Substitutions in a minibinder against the UvrC GIY-YIG domain

The starting design was a 73-residue minibinder that laid a strand and a helix against the GIY-YIG domain of UvrABC system protein C from Chlorobaculum tepidum. Nothing was measured: all structures and effects on binding here are computed predictions.

Target sequence: TSPGVYRFSNAAGTVIYVGKARNLRNRVRSYFNSQGRQPGKTAVMVSHIADLNVIITSSEVEALILENNLIKELKPRYNV

Starting design: QSEYSHFRLQVIDKKSGPVFEINLNVRKGDKNAGVLTEEQKAALARFERESGSEAATEIAADLILAFRQALAQ

Modelled complex:
């Protein structure tokens, strides 16, 4: 497994979503390889992505802390 | 019709330190979006050498392909 945090940004450079995963490969792939399985709001978000930044961490706990800090700092549009 | 998407990918392995970075230009309808280009292969090989991380390199390769395939649709 490769735990970590990912950020999606639009073409203007604005971070629009921050997420974490226990397995970064599987999680990020699910946004892009899933045929017709994305809810409408998620499908719209995916259509705007122009930049992906992935940070591989040493543990799931590190990923959770980093994700929380980034969400608080950035308040991305597609995060709850 | 000619539709291109620009996409930037960065992969950072906090443990090893090196950053993988690549810019992708993806055309709608690209039937080769599932196959790494020679440029992409070379960048991945360089990153593997610098990071010492096969796992991080495999993640970067998968993300290149996932984005190219999604954006080509």
């Amino acid at each position: 497994t490769s735990p970590g945090v990912y950020r999606f940004s639009n073409a203007a450079g604005t971070v629009i979503y921050v997420g974490k995963a226990r397995n970064l490969r599987n999680r990020v792939r699910s946004y892009f390889n899933s045929q017709g399985r994305q809810p409408g709001k998620t499908a719209v978000m995916v259509s705007h992505i122009a930049d992906l930044n992935v940070i591989i961490t040493s543990s799931e706990v590190e990923a959770l802390i980093l994700e929380n800090n980034l969400i608080k700092e950035l308040k991305p549009r597609y995060n709850v | 019709q000619s539709e291109y998407s620009h996409f930037r990918l960065q992969v950072i392995d906090k443990k090893s330190g090196p950053v993988f970075e690549i810019n992708l230009n993806v055309r709608k309808g690209d039937k080769n979006a599932g196959v790494l280009t020679e440029e992409q292969k070379a960048a991945l090989a360089r990153f593997e050498r610098e990071s010492g991380s096969e796992a991080a390199t495999e993640i970067a390769a998968d993300l290149i392909l996932a984005f190219r395939q999604a954006l080509a649709q």

The binder's first strand paired with a target strand, with backbone hydrogen bonds running from binder R8, Q10, I12 and the loop residue K14 to target A50, L52, V54 and I56. K14 also formed a salt bridge with target E62. Alongside, the binder's second helix covered a surface stretching from target S2 and I56, past R25, V28 and R29, to F32. Each step made one substitution in the best binder so far, called the parent, and was compared with it.

Step 1 made L9->R in the binder's strand, where the leucine had rested on target L52. The variant came out behind in the prediction. The arginine found no lasting contact, and the binder sat on the target differently. A charged group was probably hard to accommodate against the nonpolar L52.

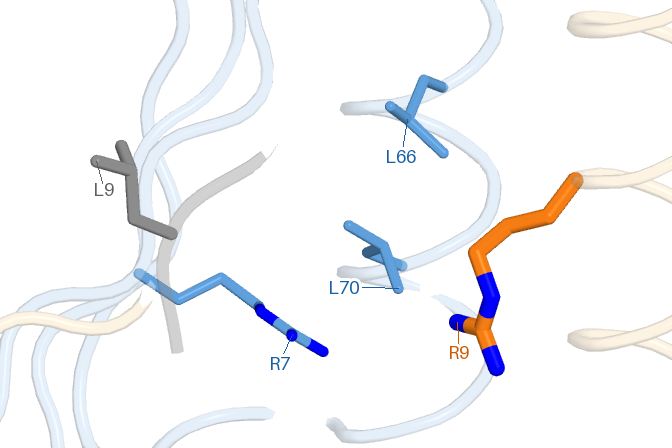
L9->R near target R7, L66 and L70, with the old binder overlaid on the new pose, the old side chain gray, the new one orange and target residues blue. These views use one predicted model apiece and draw its polar contacts as dashes; only those that persist from model to model count as bonds in the text.

Step 2, L63->Y, changed a helix residue that lay against target V28 and V54. The calculation strongly disfavored it. No reliable placement of the binder emerged, so there were no new contacts to interpret. The large ring and its hydroxyl may not have fitted the space beside these valines.

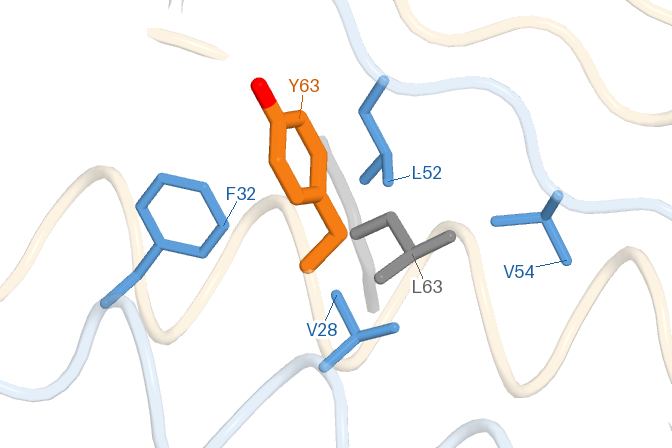
L63->Y with target V28, F32, L52 and V54.

In step 3 the substitution was Q10->K. Besides its backbone pairing with target L52 and V54, the glutamine had touched target N53 and hydrogen-bonded to it. The change was predicted to be neutral, and the parent stayed. Lysine kept the pairing and the packing but lost the hydrogen bond to N53, which suggested that this bond contributed little.

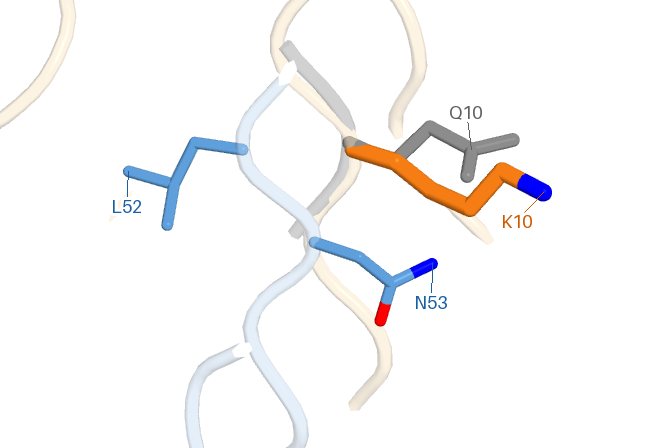
Q10->K with target L52 and N53.

Step 4 introduced I59->S in the helix, where the isoleucine had contacted target S2 and I56. Predicted affinity was much lower. Serine only grazed those residues, and the likely cost was the loss of nonpolar surface covering I56.

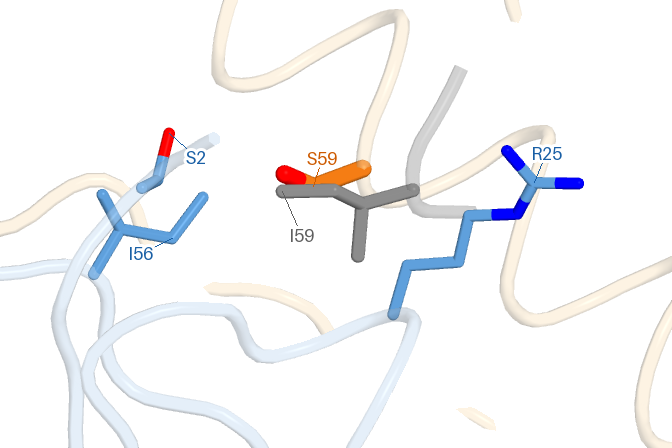
I59->S with target S2, R25 and I56.

Step 5, I59->N, replaced the same isoleucine over target S2 and I56. This variant ranked far lower than the parent, and its position on the target was too uncertain to assign contacts. Asparagine is closer to isoleucine in size than serine is, so the two results together suggested that the site needed hydrophobic character as well as volume.

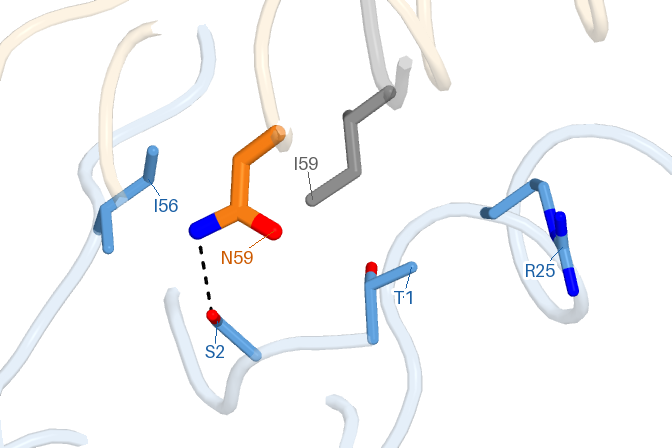
I59->N with target T1, S2, R25 and I56.

Step 6 made F7->Y, adding a hydroxyl to a ring on the binder's strand that leaned on target I49 and A50. Predicted affinity was essentially unchanged, and phenylalanine was retained. Tyrosine met the same residues, so there appeared to be room for the hydroxyl but nothing to gain from it.

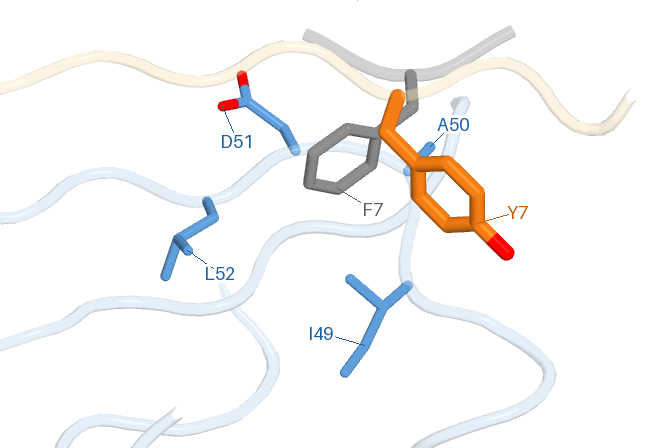
F7->Y with target I49, A50, D51 and L52.

Step 7 was Q10->R, at the glutamine that hydrogen-bonded to target N53 within the paired strand. It came out level with the parent in the prediction and was not carried forward. Arginine preserved the backbone bonds and the packing on N53, but brought its positive charge near target R7, and binder L63 lost contact with target V54. As with lysine, the tolerance probably reflected a position that worked mainly through its backbone.

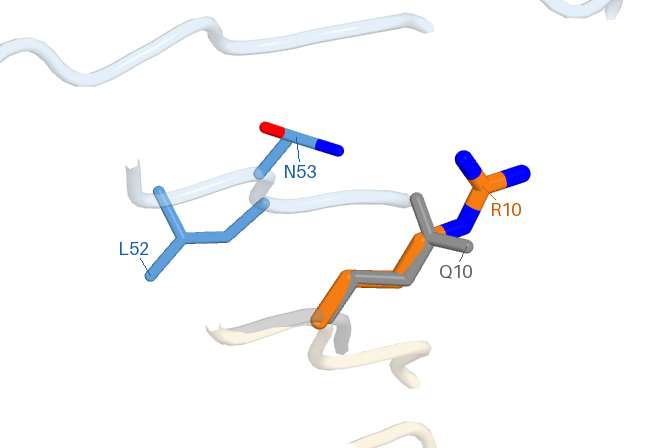
Q10->R with target L52 and N53.

In step 8, F67->M replaced a ring on the helix that touched target F32 and L52. The calculation disfavored the substitution. Methionine reached F32 alone, and along the strand binder Q10 no longer packed against target N53, nor binder K14 against target I55. The slim, flexible side chain may have seated the helix less firmly, with effects that spread across the interface.

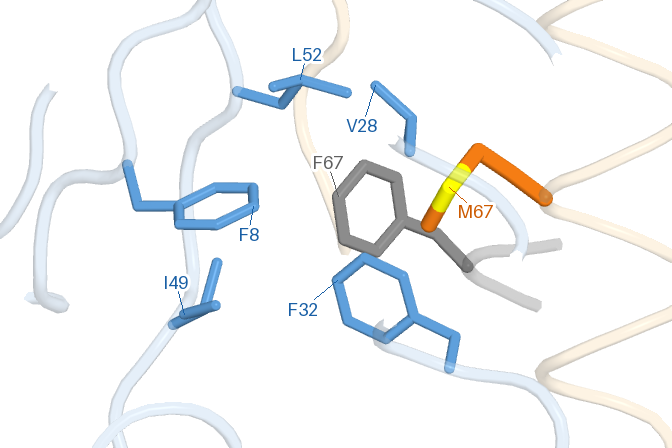
F67->M with target F8, V28, F32, I49 and L52.

Step 9, E58->Q, removed the charge from a helix residue that had no persistent contact with the target. The variant ranked about the same, leaving the parent in place. Glutamine made no lasting contact either, and the negative charge here seemed dispensable.

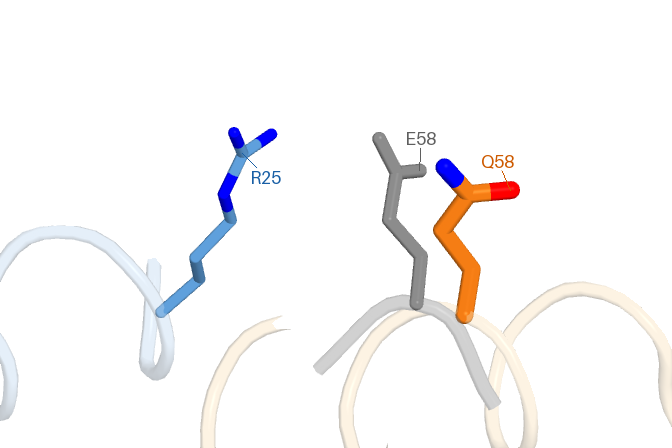
E58->Q with target R25.

Step 10 made E58->D, keeping the charge of that noncontacting glutamate while shortening it by one carbon. This was predicted to be strongly deleterious. Aspartate also had no stable partner on the target, so the contacts did not explain the result. One possibility was an effect on the binder's own fold, since aspartate supports a helix less well than either glutamate or glutamine.

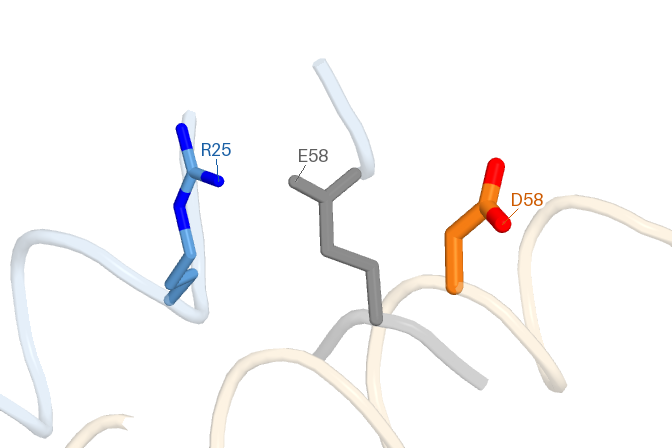
E58->D with target R25.

Step 11 was D13->N, at a strand residue that only brushed target I56. The calculation showed no clear preference, and aspartate stayed. Asparagine made the same marginal contact, consistent with the charge mattering little at this position.

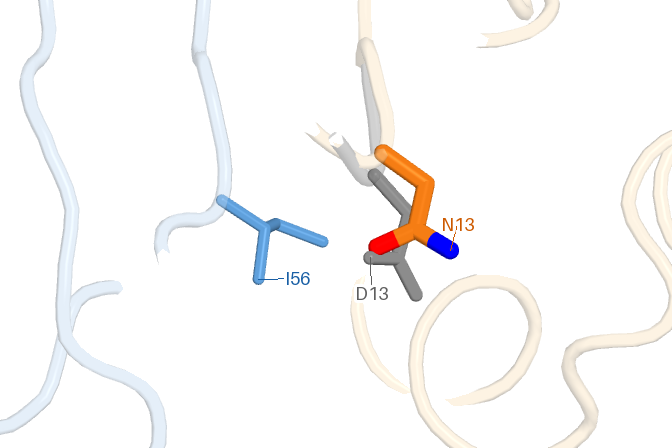
D13->N with target I56.

In step 12, I59->L exchanged the isoleucine on target S2 and I56 for its isomer. The variant came out ahead in the prediction and became the parent. Leucine kept I56, left S2 and reached L24 and R25 in the target helix. Elsewhere, binder V11 stopped packing against target I56, and binder L63 against target V54. Leucine branches one carbon farther from the backbone, which probably let the same nonpolar volume bridge the target's helix and strand. Its greater helix propensity may also have helped.

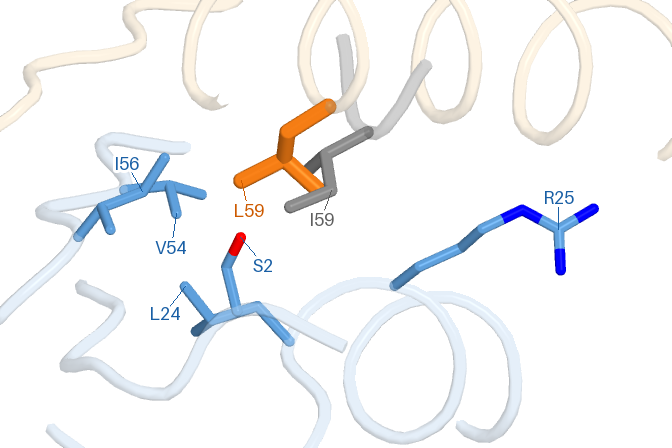
I59->L with target S2, L24, R25, V54 and I56.

Step 13 made V11->M in the new parent, where the strand valine was only lightly in touch with target V54. Predicted affinity was far lower. Methionine packed against target V54 and I56, but its binder neighbors Q10 and I12 lost their packing on target N53 and I55, respectively. The longer side chain may have made room for itself by disturbing the fit of the paired strands.

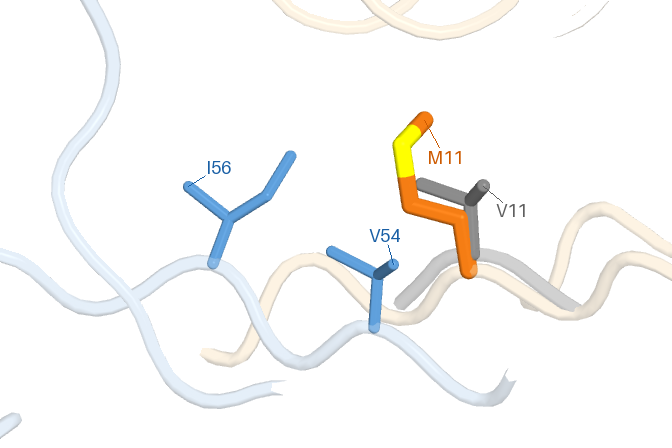
V11->M with target V54 and I56.

Step 14, L59->F, put a ring in place of the leucine that contacted target L24, R25 and I56. It was heavily disfavored by the calculation. Phenylalanine kept all those partners and added target V54, so lost contacts were not the explanation, and crowding was a plausible one. With serine, asparagine and isoleucine also tried here, the series pointed to a hydrophobic site selective for both size and shape.

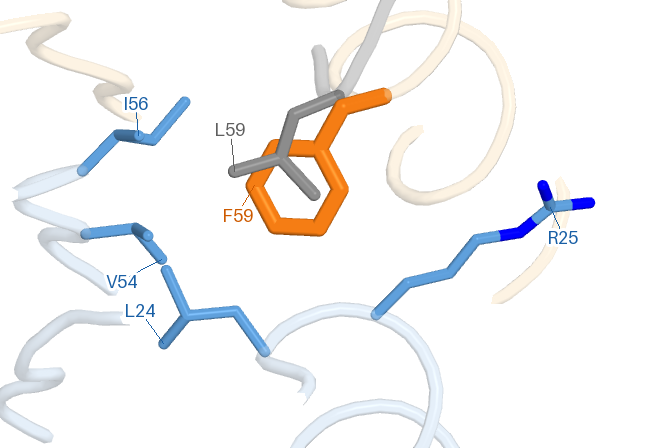
L59->F with target L24, R25, V54 and I56.

Step 15 introduced F7->W. In this parent the phenylalanine lay against target F32, I49, A50 and L52. The variant ranked lower. Tryptophan held on to F32, I49 and A50 but lost L52. Given that tyrosine had been tolerated in the earlier parent, the wider fused ring was probably less able to settle into the site than a single ring.

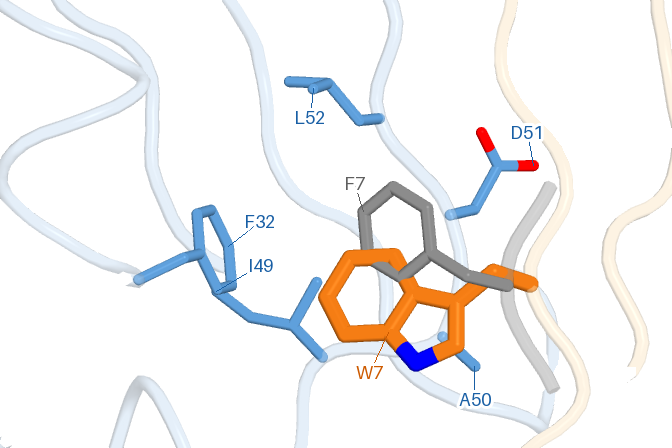
F7->W with target F32, I49, A50, D51 and L52.

In step 16 the substitution was A55->Y, at a helix alanine that just skimmed target S2 and I56. It fell behind the parent in the prediction. Tyrosine packed against both residues and hydrogen-bonded to the backbone of S2, gains that did not account for the outcome. Fitting so large a group at this edge of the interface may have cost more than the new interactions returned.

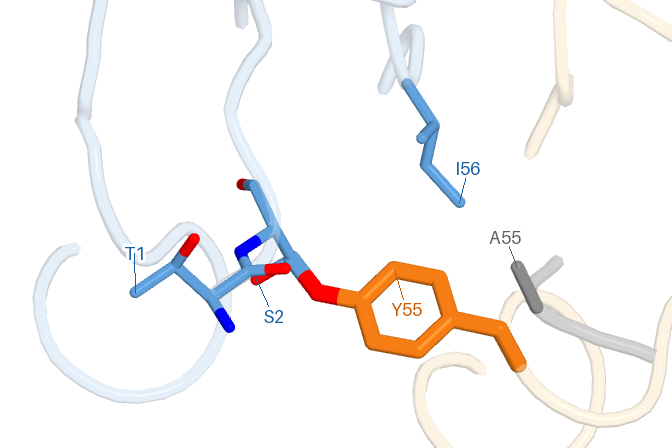
A55->Y with target T1, S2 and I56.

Step 17 made D62->Q in the helix, where the aspartate had lain against target R25 and formed a salt bridge with it. The change was predicted to be deleterious. Glutamine still touched R25, but offered a neutral hydrogen bond in place of the ion pair. Negative charge seemed to matter here, where it had a direct partner, whereas removing it at binder positions 13 and 58 had made little difference.

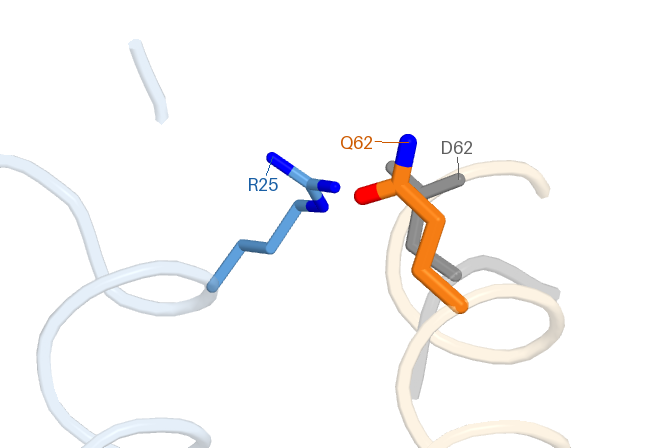
D62->Q with target R25.

Step 18, A66->I, enlarged a helix residue that sat against target R29. The calculation favored it, and it joined L59 in the parent. Isoleucine had the same partner, while binder L63 gained a contact with target L52. An arginine has a nonpolar stem beneath its charged tip, and isoleucine probably covered more of it than alanine could, perhaps adjusting the seating of the helix as well.

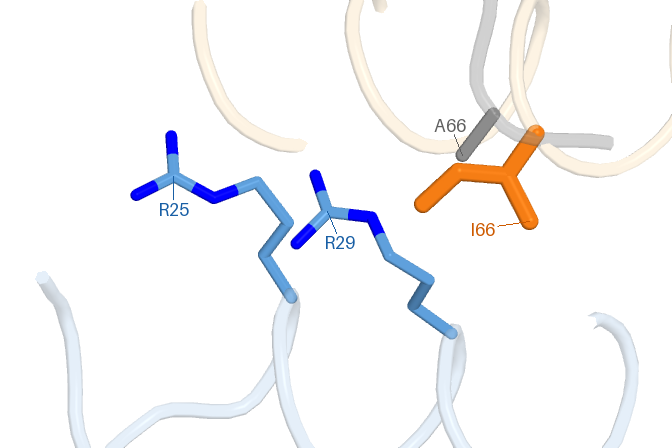
A66->I with target R25 and R29.

Step 19 was F67->L, at a phenylalanine that now contacted target V28, F32 and L52. Predicted affinity was higher, and the substitution was kept. Leucine touched only F32. Binder F7 picked up a contact with target F32, while binder D13 lost its packing on target I56 and binder L63 on target L52. Methionine had also touched only F32 and had ranked lower, though in a different parent, so those contacts alone did not explain the gain. The compact, branched leucine may have fitted more snugly beside F32 while leaving room for the ring of binder F7.

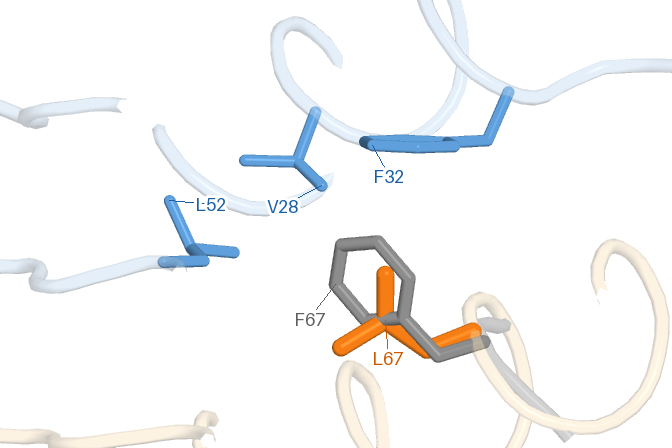
F67->L with target V28, F32 and L52.

The best design of the series carried I59->L, A66->I and F67->L. It ranked far higher than the starting design, and its interface was predicted with confidence.

Final design: QSEYSHFRLQVIDKKSGPVFEINLNVRKGDKNAGVLTEEQKAALARFERESGSEAATELAADLILILRQALAQ

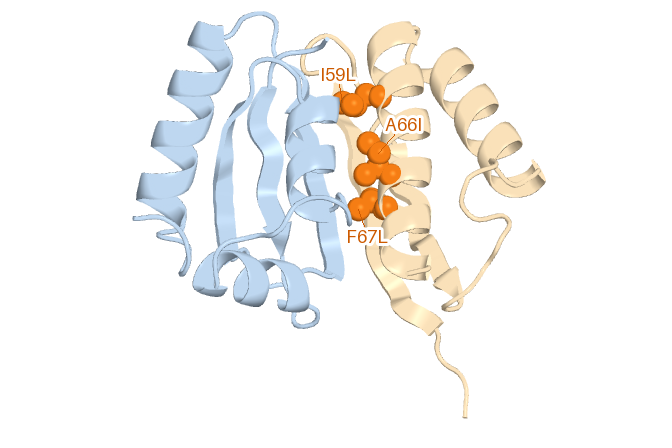
The whole final complex, with the target pale blue, the binder pale orange and the side chains changed by I59->L, A66->I and F67->L as orange spheres.

For this target, the predictions favored a binder strand paired backbone to backbone with target A50 through I56, using binder positions 8, 10, 12 and 14. In the final model, salt bridges flanked that pairing, from binder R8 to target D51 and from binder K14 to target E62. The strand did best with a single aromatic ring at position 7, leucine at 9 against target L52, and the small valine at 11. Position 10 accepted glutamine, lysine or arginine, and position 13 aspartate or asparagine.

On the binder's helix, the predictions favored medium-sized, branched aliphatic side chains: leucine at 59 between target L24, R25 and I56, leucine at 63 on target V28 and V54, isoleucine at 66 along target R29, and leucine at 67 beside target F32. They also favored a negative charge at 62 to pair with target R25. The binder changes to avoid were polar residues at 59, arginine at 9, methionine at 67, aspartate at 58, and the bulkier replacements tried at 7 (tryptophan), 11, 55, 59 and 63. Several of those larger side chains touched more of the target and still ranked lower, which suggested that this surface rewarded a close fit more than added bulk.